Designing a minibinder for an SCP domain-containing protein

The target is an SCP domain-containing protein from Halorubrum sp. 48-1-W.

Target sequence: MTASVGAVMNRRSALVVGATALAGCLAEADRGHQPREAEAEAHELINDARTEAGVAPVDVTDALTSAAREHSRDMLAREYYSHTTPEGDDASDRAGCSAGEILHRGEAGRMKNEGGDGVWYTYRPEELAGYVVEGWTLSSRHREILEAPRWQGVGVGVAIGDDDRFFATAVFC

Starting binder sequence: MSELEELIFDFEKLVKQFAEFYDNIVNDPENPDPNDIDVESIIRLIELYAERFKKLKRKMKKALKEEKKKKKK

Predicted complex (target, then binder):
């Protein structure tokens, strides 16, 4: 039955369009990207990892969230991948504290059937957050920062471009 | 979309995810020395994805057998 394949693609497209229409006064929903929801999911997953490691969970703060978002947006806009901006500002400068910071770059979706009339597949926020946090816990250097017992707060910032490249930043203090 | 087509898409997602994790290990801004490669993290990445690829391979073989049975009918 030809409707089953079309229905799956249409349902995903309709859900993205429907969510875009409901949040449609907000610019980021055209492809169905939900970076704010991915940030919240990442916070939950960070605390799952910390709890599993035997350390206290961290609370989200507005200051750390703003610092993380600022950095992710800047890396996206100016096309660099570093803890330090081109001007030399680091995570502690952005956060206003002696901060730890971890970064991830990637793509927030992919074209299915790339040789022709491809269908776009957009990662759901829990899926995107899951990939990002898995990458951080897989890497020894990132895991050491993420699971350090000294942190009390966290902020996560996700910035996604029109070409679906994205940067994610977690800032701890 | 057939089961095989869905499994191929799943494979393509795993390949992309693997490459992304590798990129974030070897181009890690935390490591200022490009000659100090975090081989331990790469080994963990390989071990994780070896299991994921093996599981997907088994699913693909099963689905291929089912497709062959349908064509003989």
């Amino acid at each position: 039955m030809t409707a089953s394949v079309g229905a799956v693609m249409n349902r995903r497209s309709a859900l993205v369009v429907g969510a875009t229409a409901l949040a449609g006064c907000l610019a980021e929903a055209d492809r169905g990207h939900q970076p704010r929801e991915a940030e919240a999911e990442a916070h939950e997953l960070i605390n799952d990892a910390r709890t599993e490691a035997g350390v206290a969970p961290v609370d989200v703060t507005d200051a750390l969230t703003s610092a993380a978002r600022e950095h992710s947006r800047d890396m996206l806009a100016r096309e660099y991948y570093s803890h330090t901006t081109p001007e030399g500002d680091d995570a502690s400068d952005r956060a206003g504290c002696s901060a730890g910071e971890i970064l991830h770059r990637g793509e927030a979706g992919r074209m299915k059937n790339e040789g022709g009339d491809g269908v776009w597949y957009t990662y759901r926020p829990e899926e995107l957050a899951g990939y990002v946090v898995e990458g951080w816990t897989l890497s020894s250097r990132h895991r050491e920062i993420l699971e350090a017992p000294r942190w009390q707060g966290v902020g996560v910032g996700v910035a996604i471009g029109d070409d679906d490249r994205f940067f994610a930043t977690a800032v701890f203090c | 979309m057939s089961e095989l087509e869905e499994l191929i898409f799943d494979f393509e997602k795993l390949v992309k995810q693997f490459a992304e994790f590798y990129d974030n290990i070897v181009n890690d801004p935390e490591n200022p020395d490009p000659n100090d490669i975090d081989v331990e993290s790469i080994i963990r990445l390989i071990e994780l994805y070896a299991e994921r690829f093996k599981k997907l391979k088994r699913k693909m073989k099963k689905a291929l057998k089912e497709e062959k049975k349908k064509k003989k009918k």

All structures and outcomes here are computer predictions, and none has been tested by experiment.

1. What does p.Glu12Pro do in the binder's first helix? Prediction: binding is essentially unchanged. Glu12 forms a salt bridge with target Arg110, whereas proline rests against target Trp120. Proline lacks a charge and tends to disturb helices, so the bridge seems dispensable, or the new contact compensates. The starting design remains the current lead.

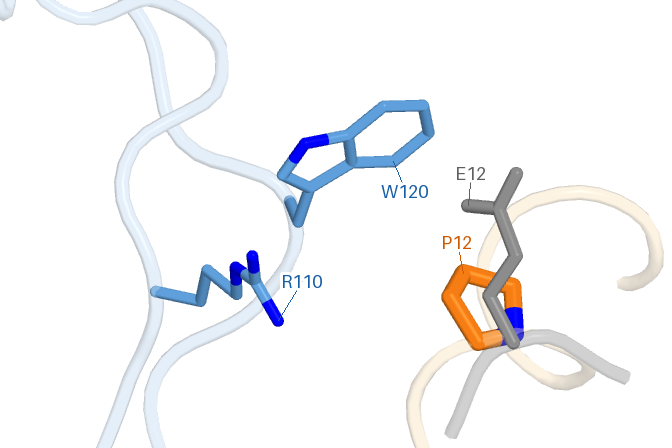
The p.Glu12Pro site with target Arg110 and Trp120, showing the old side chain in gray, the new one in orange and target residues in blue. Here and below, any dashes link polar atoms that lie close in one sampled model; the text goes by what most predictions agree on, which may be fewer bonds.

2. How does a candidate fare with p.Asp10Gln and p.Lys13Val in helix 1 and p.Glu51Lys in helix 2? Prediction: binding is improved. Binder positions 10 and 51 make no steady contact before or after. Valine gives up Lys13's packing on target Tyr121 and salt bridge with target Glu127. Binder Glu12 also loses its bridge, while Phe9 gains target Met111. These contacts, mostly losses, do not explain the gain. All three edits enter the current lead.

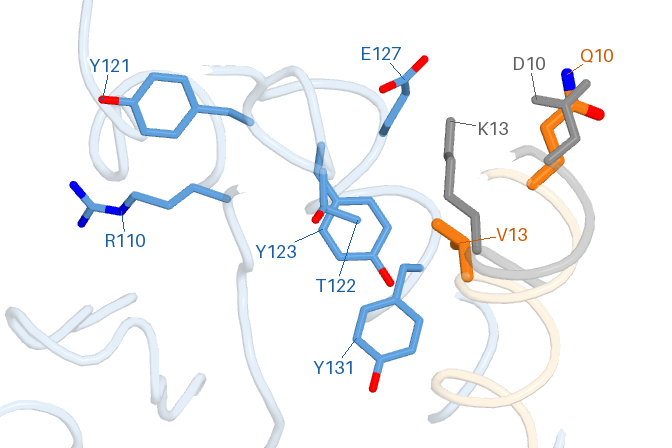
Edits p.Lys13Val and p.Asp10Gln, with target Arg110, Tyr121 and Glu127.

3. What follows from reversing a charge in helix 1 with p.Glu20Lys? Prediction: binding is reduced. Glu20 packs on target Gly106 and Tyr131, and hydrogen-bonds to Tyr131 and the backbone of target Glu107. Lysine keeps the Gly106 contact and forms a salt bridge with Glu107, but both hydrogen bonds go and the binder shifts. Accepting those bonds appears to matter more than complementing the nearby charge. The edit is dropped.

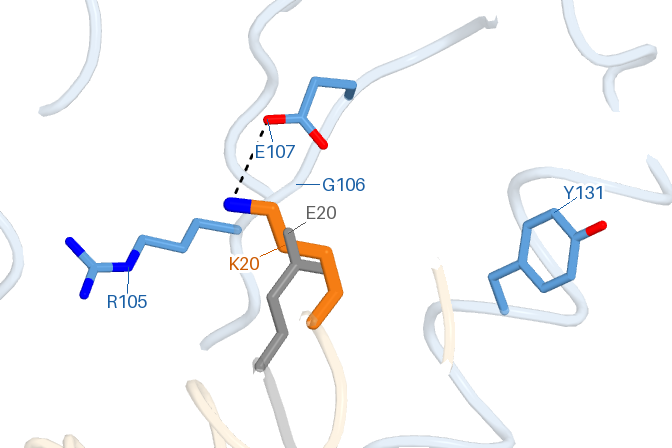
The p.Glu20Lys site beside target Gly106, Glu107 and Tyr131.

4. And what of a shorter acid there, p.Glu20Asp? Prediction: this candidate shows reduced binding. Aspartate keeps both hydrogen bonds, but it no longer packs on target Gly106, and the binder moves. Glutamate's extra carbon probably lets it make those bonds from a better position. Glu20 stays.

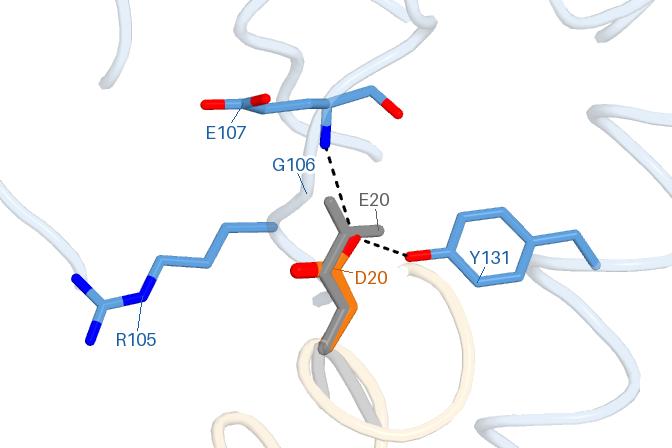
Edit p.Glu20Asp near target Gly106, Glu107 and Tyr131, with the old binder superimposed on the new pose.

5. How does helix 2 respond to p.Leu48Pro? Prediction: the edit reduces binding. Leu48 only grazes target Glu134 and Leu138, and proline grazes Leu138 alone. With so little contact to lose, the likelier cause is distortion of the helix, since proline cannot donate a backbone hydrogen bond. The binder shifts, and its Phe9 leaves target Met111. Leucine is kept.

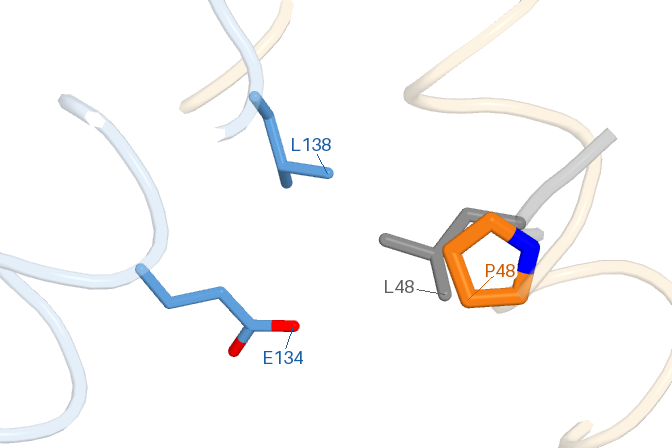
The p.Leu48Pro site opposite target Glu134 and Leu138.

6. What happens with p.Asn31Phe in the connecting loop and p.Glu40Asp in helix 2? Prediction: binding stays about level. Phenylalanine lies against target Arg141, as asparagine does, and aspartate loses Glu40's faint contact with target Ser140. The binder shifts, gaining some contacts and losing another. Both positions seem tolerant, though opposing effects could cancel. Neither edit is carried forward.

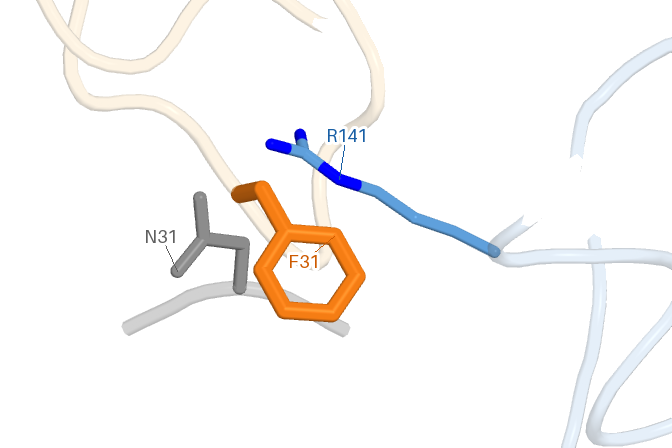
Edit p.Asn31Phe next to target Arg141.

7. What is the effect of p.Phe9Ile with p.Asp23Glu, both in helix 1? Prediction: reduced binding results. Phe9 packs on target Met111, but the smaller isoleucine finds no steady partner, and the binder repositions. Glutamate preserves Asp23's salt bridge with target Arg105. Losing the ring's reach is a plausible cause, although neither edit is tried alone. The current lead stands.

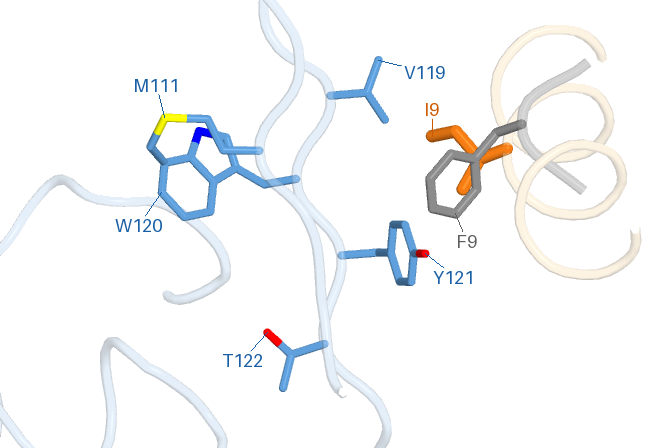
The p.Phe9Ile site with target Met111, Tyr121 and Thr122.

8. How do p.Met1Trp at the N-terminus, p.Lys16Arg in helix 1 and p.Asp38Gln in the loop act together? Prediction: binding is reduced. Tryptophan adds packing on target Lys112, where methionine has no steady contact. Arginine keeps Lys16's hydrogen bond to the target Glu107 backbone, adds a salt bridge to that residue and bonds to target Tyr123, but approaches the positive target Arg110. Neutral glutamine loses Asp38's salt bridge with target Arg141, and the binder shifts. The repulsion or the lost bridge may outweigh the additions. All three edits are set aside.

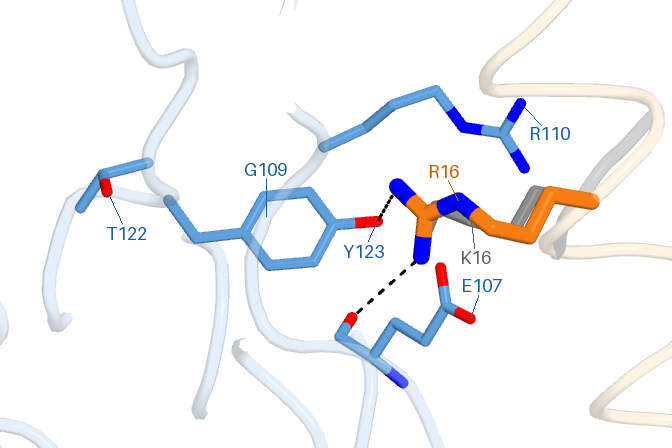
Edit p.Lys16Arg among target Glu107, Arg110 and Tyr123.

9. What comes of p.Glu30Ser in the loop and p.Lys68Arg late in helix 2? Prediction: the pair improves binding. Serine keeps Glu30's hydrogen bond to target His83 without the packing, and binder Asn31 gains a hydrogen bond to target Arg141. Position 68 has no steady contact either way. A small polar residue may help the loop settle, though its share cannot be separated from the arginine's. This candidate becomes the current lead.

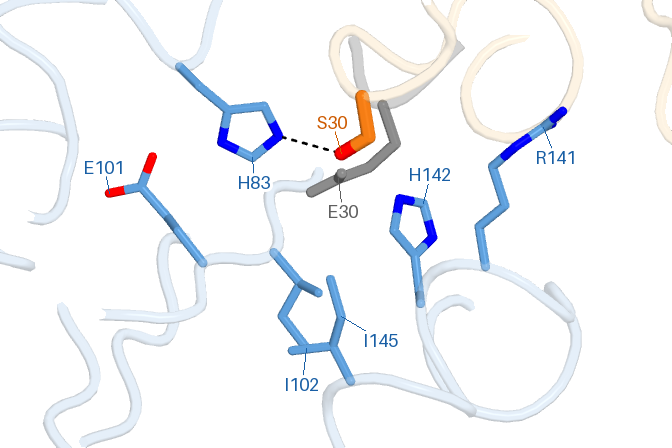
The p.Glu30Ser site with target His83, Arg141 and His142.

10. What do p.Asn27His in helix 1 and p.Leu48Phe in helix 2 produce? Prediction: binding is reduced with this pair. Histidine, like asparagine, just brushes target Tyr81 and Arg105. Phenylalanine packs more fully than leucine on target Glu134 and Leu138. However, binder Leu45 loses Leu138, Arg52 loses its salt bridge with Glu134, and Ser30 loses its bond to target His83. The ring may be crowding its neighbours. Neither edit is kept.

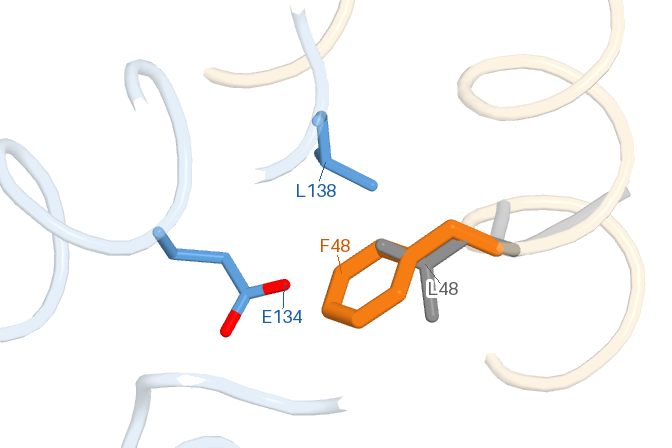
Edit p.Leu48Phe against target Glu134 and Leu138, with the old binder overlaid on the new pose.

11. How does helix 1 take p.Glu20Asp, p.Phe21Tyr and p.Asn24Tyr? Prediction: together they reduce binding. Aspartate here loses both of Glu20's hydrogen bonds. Tyr21 keeps most of the phenylalanine's packing and adds bonds to target Glu134 and the Tyr131 backbone. Tyr24 trades Asn24's bonds to target Tyr81, His104 and the Arg105 backbone for bonds to target Trp136, His142 and the Leu103 backbone. Binder Asp23 loses its salt bridge. The new bonds apparently cannot replace the original network, although p.Glu20Asp is unfavorable even alone. The current lead is retained.

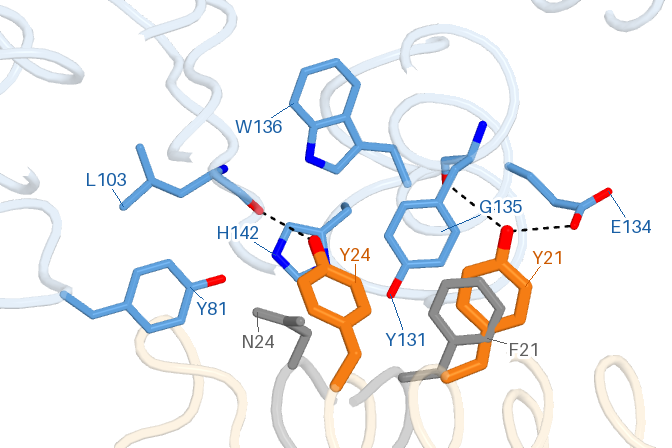
Edits p.Phe21Tyr and p.Asn24Tyr, with target Tyr131, Glu134, Trp136 and His142.

12. What about p.Pro29Val in the loop with p.Leu45Tyr and p.Lys55Ser in helix 2? Prediction: the candidate has reduced binding. Valine keeps proline's contacts with target Tyr81 and Ser82 and adds His83. Tyrosine retains Leu45's packing on target Leu138 and bonds to the target Gly135 backbone, but binder Phe21 loses Leu138. Serine gives up Lys55's salt bridge with target Asp117. A looser loop, crowding or the lost charge could each contribute. These edits are discarded.

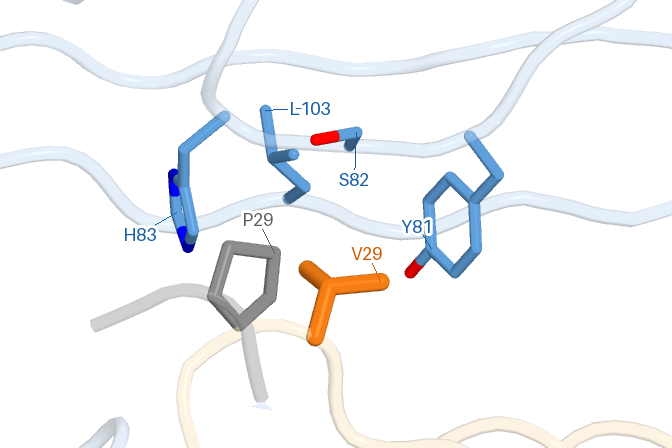
The p.Pro29Val site beside target Tyr81, Ser82 and His83.

13. What results from p.Lys16Ala and p.Asn24Ala in helix 1 with p.Leu45Tyr in helix 2? Prediction: binding is reduced. Alanine's methyl group cannot hydrogen-bond, so Lys16's link to the target Glu107 backbone disappears, as do Asn24's links to target Tyr81, His104 and Arg105. Tyr45 makes only glancing contact with target Leu138. Removing the polar anchors is a likely cause, but the edits' effects are inseparable. None is adopted.

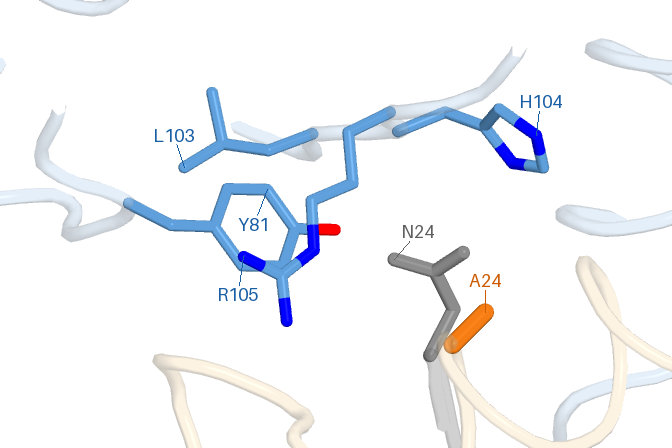
Edit p.Asn24Ala facing target Tyr81, His104 and Arg105.

14. What does p.Phe21Thr do on its own in helix 1? Prediction: it brings improved binding. Phe21 packs on target His104, Tyr131, Glu134, Gly135 and Leu138, whereas threonine only skims Tyr131 and Gly135. The binder shifts, so that its Arg44 and Leu48 pack on Leu138 and its Phe9 reaches target Thr122. The ring, for all its contacts, may prevent the rest of the binder from seating closely. The edit joins the current lead.

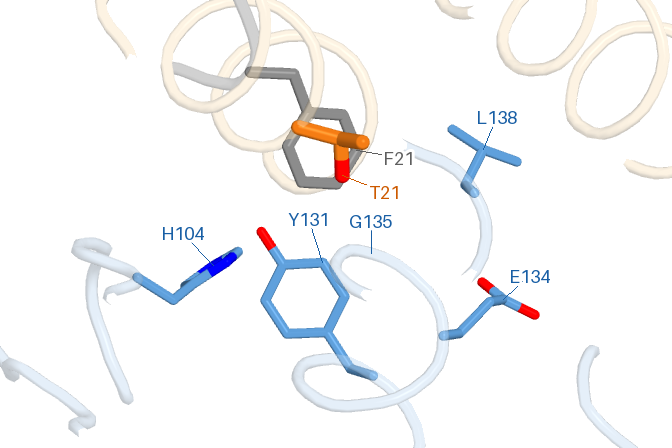
The p.Phe21Thr site with target His104, Tyr131, Glu134, Gly135 and Leu138.

15. How do p.Glu20Leu in helix 1, p.Asp36Gln in the loop and p.Leu45Gln in helix 2 combine? Prediction: the trio reduces binding. Leucine still packs on target Gly106 but cannot make Glu20's hydrogen bonds. Gln36 loses the salt bridge with target Arg141, and polar Gln45 makes little contact with the hydrophobic target Leu138. The binder also shifts. Each edit removes suitable chemistry, so any could contribute. The current lead holds.

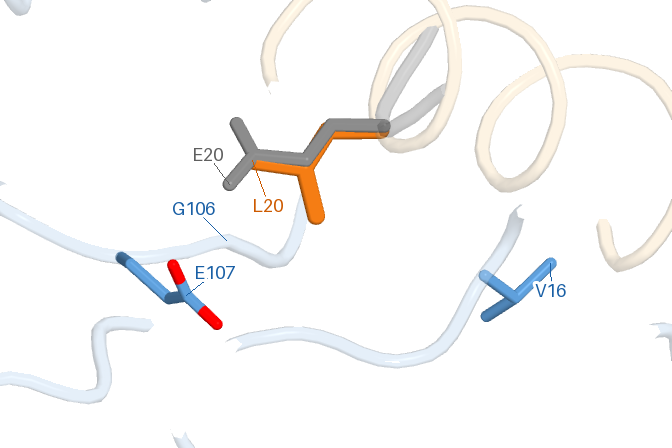
Edit p.Glu20Leu near target Gly106 and Glu107, with the old binder superimposed on the new pose.

16. What follows from p.Met1Phe at the N-terminus and p.Arg52Ile in helix 2? Prediction: binding is reduced. Phenylalanine adds only a light touch on target Lys112. Uncharged isoleucine loses Arg52's salt bridge with target Glu134, and binder Leu48 comes off target Leu138. That bridge may help hold helix 2 in place, although its loss is not tested alone. Both edits are left out.

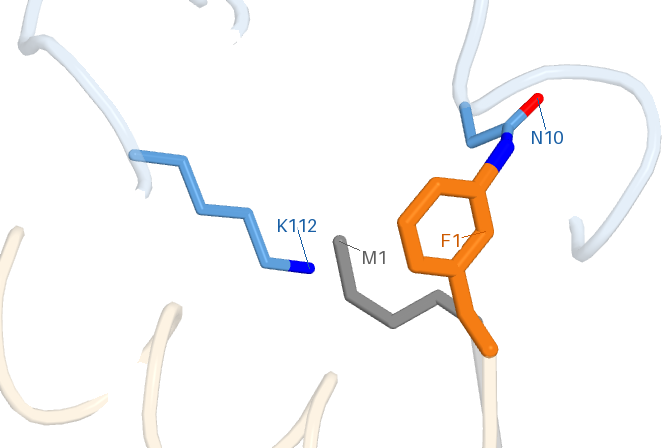
The p.Met1Phe site near target Lys112, with the old binder overlaid on the new pose.

17. What is the effect of p.Gln17Lys and p.Glu20Arg in helix 1? Prediction: reduced binding is the outcome. Lysine packs on target Tyr123 and Tyr131 but loses Gln17's hydrogen bond to Tyr123. Arginine exchanges Glu20's hydrogen bonds for a salt bridge with target Glu107 and sits near the positive target Arg105. The binder shifts, and its Leu45 leaves target Leu138. As with lysine at position 20, the bridge seems a poor trade. Neither edit is carried forward.

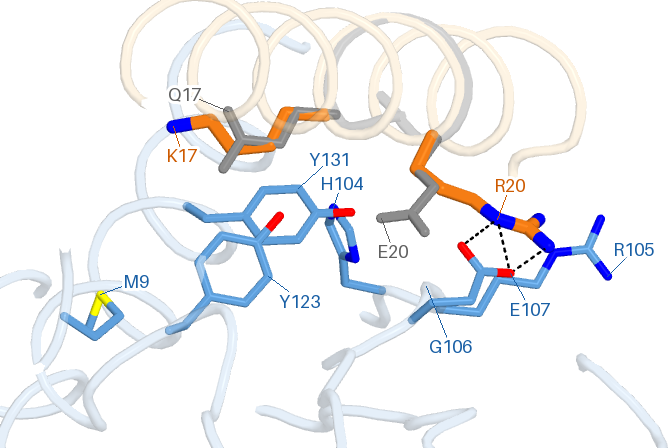
Edits p.Glu20Arg and p.Gln17Lys, with target Arg105, Glu107, Tyr123 and Tyr131.

The best design overall is candidate 14, carrying p.Asp10Gln, p.Lys13Val, p.Phe21Thr, p.Glu30Ser, p.Glu51Lys and p.Lys68Arg. Its predicted binding is greatly improved over the start, and its interface is modelled with confidence.

Final binder sequence: MSELEELIFQFEVLVKQFAETYDNIVNDPSNPDPNDIDVESIIRLIELYAKRFKKLKRKMKKALKEERKKKKK

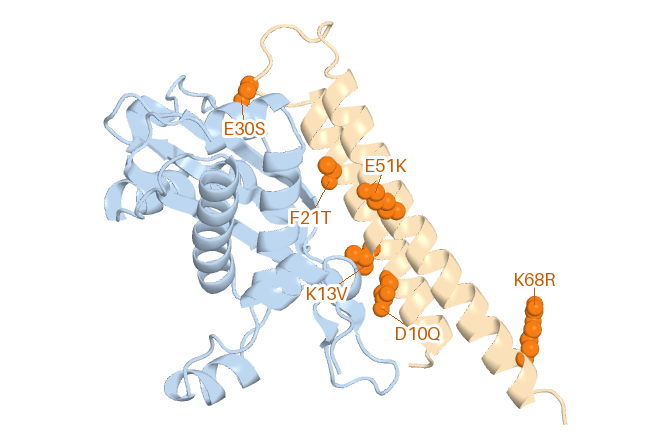
The final complex, with the target in pale blue, the binder in pale orange and side chains that differ from the start as orange spheres.

On the binder's first helix, the predictions favor glutamate at position 20, long enough to pack on target Gly106 while bonding to target Tyr131 and the Glu107 backbone. They favor small threonine over phenylalanine at 21. With less direct evidence, they support Phe9 against target Met111, Gln17 bonded to target Tyr123, an acid at 23 for target Arg105, and Asn24 bonded to target Tyr81, His104 and Arg105.

In the binder's loop, the favored design has Pro29 on target Tyr81 and Ser82, a small polar Ser30 for target His83, and Asp36 paired with target Arg141. On helix 2, Ser41 and Arg44 bond to target Ser140, leucines 45 and 48 cover target Leu138, and Arg52 pairs with target Glu134.

The predictions argue against shortening Glu20 or making it positive, and against proline at 48. More tentatively, they discourage aromatic rings at 24, 45 and 48, and removing the charges that meet target Arg141 and Glu134. Overall, they favor well-placed polar anchors and modestly sized side chains that let both helices sit against the target.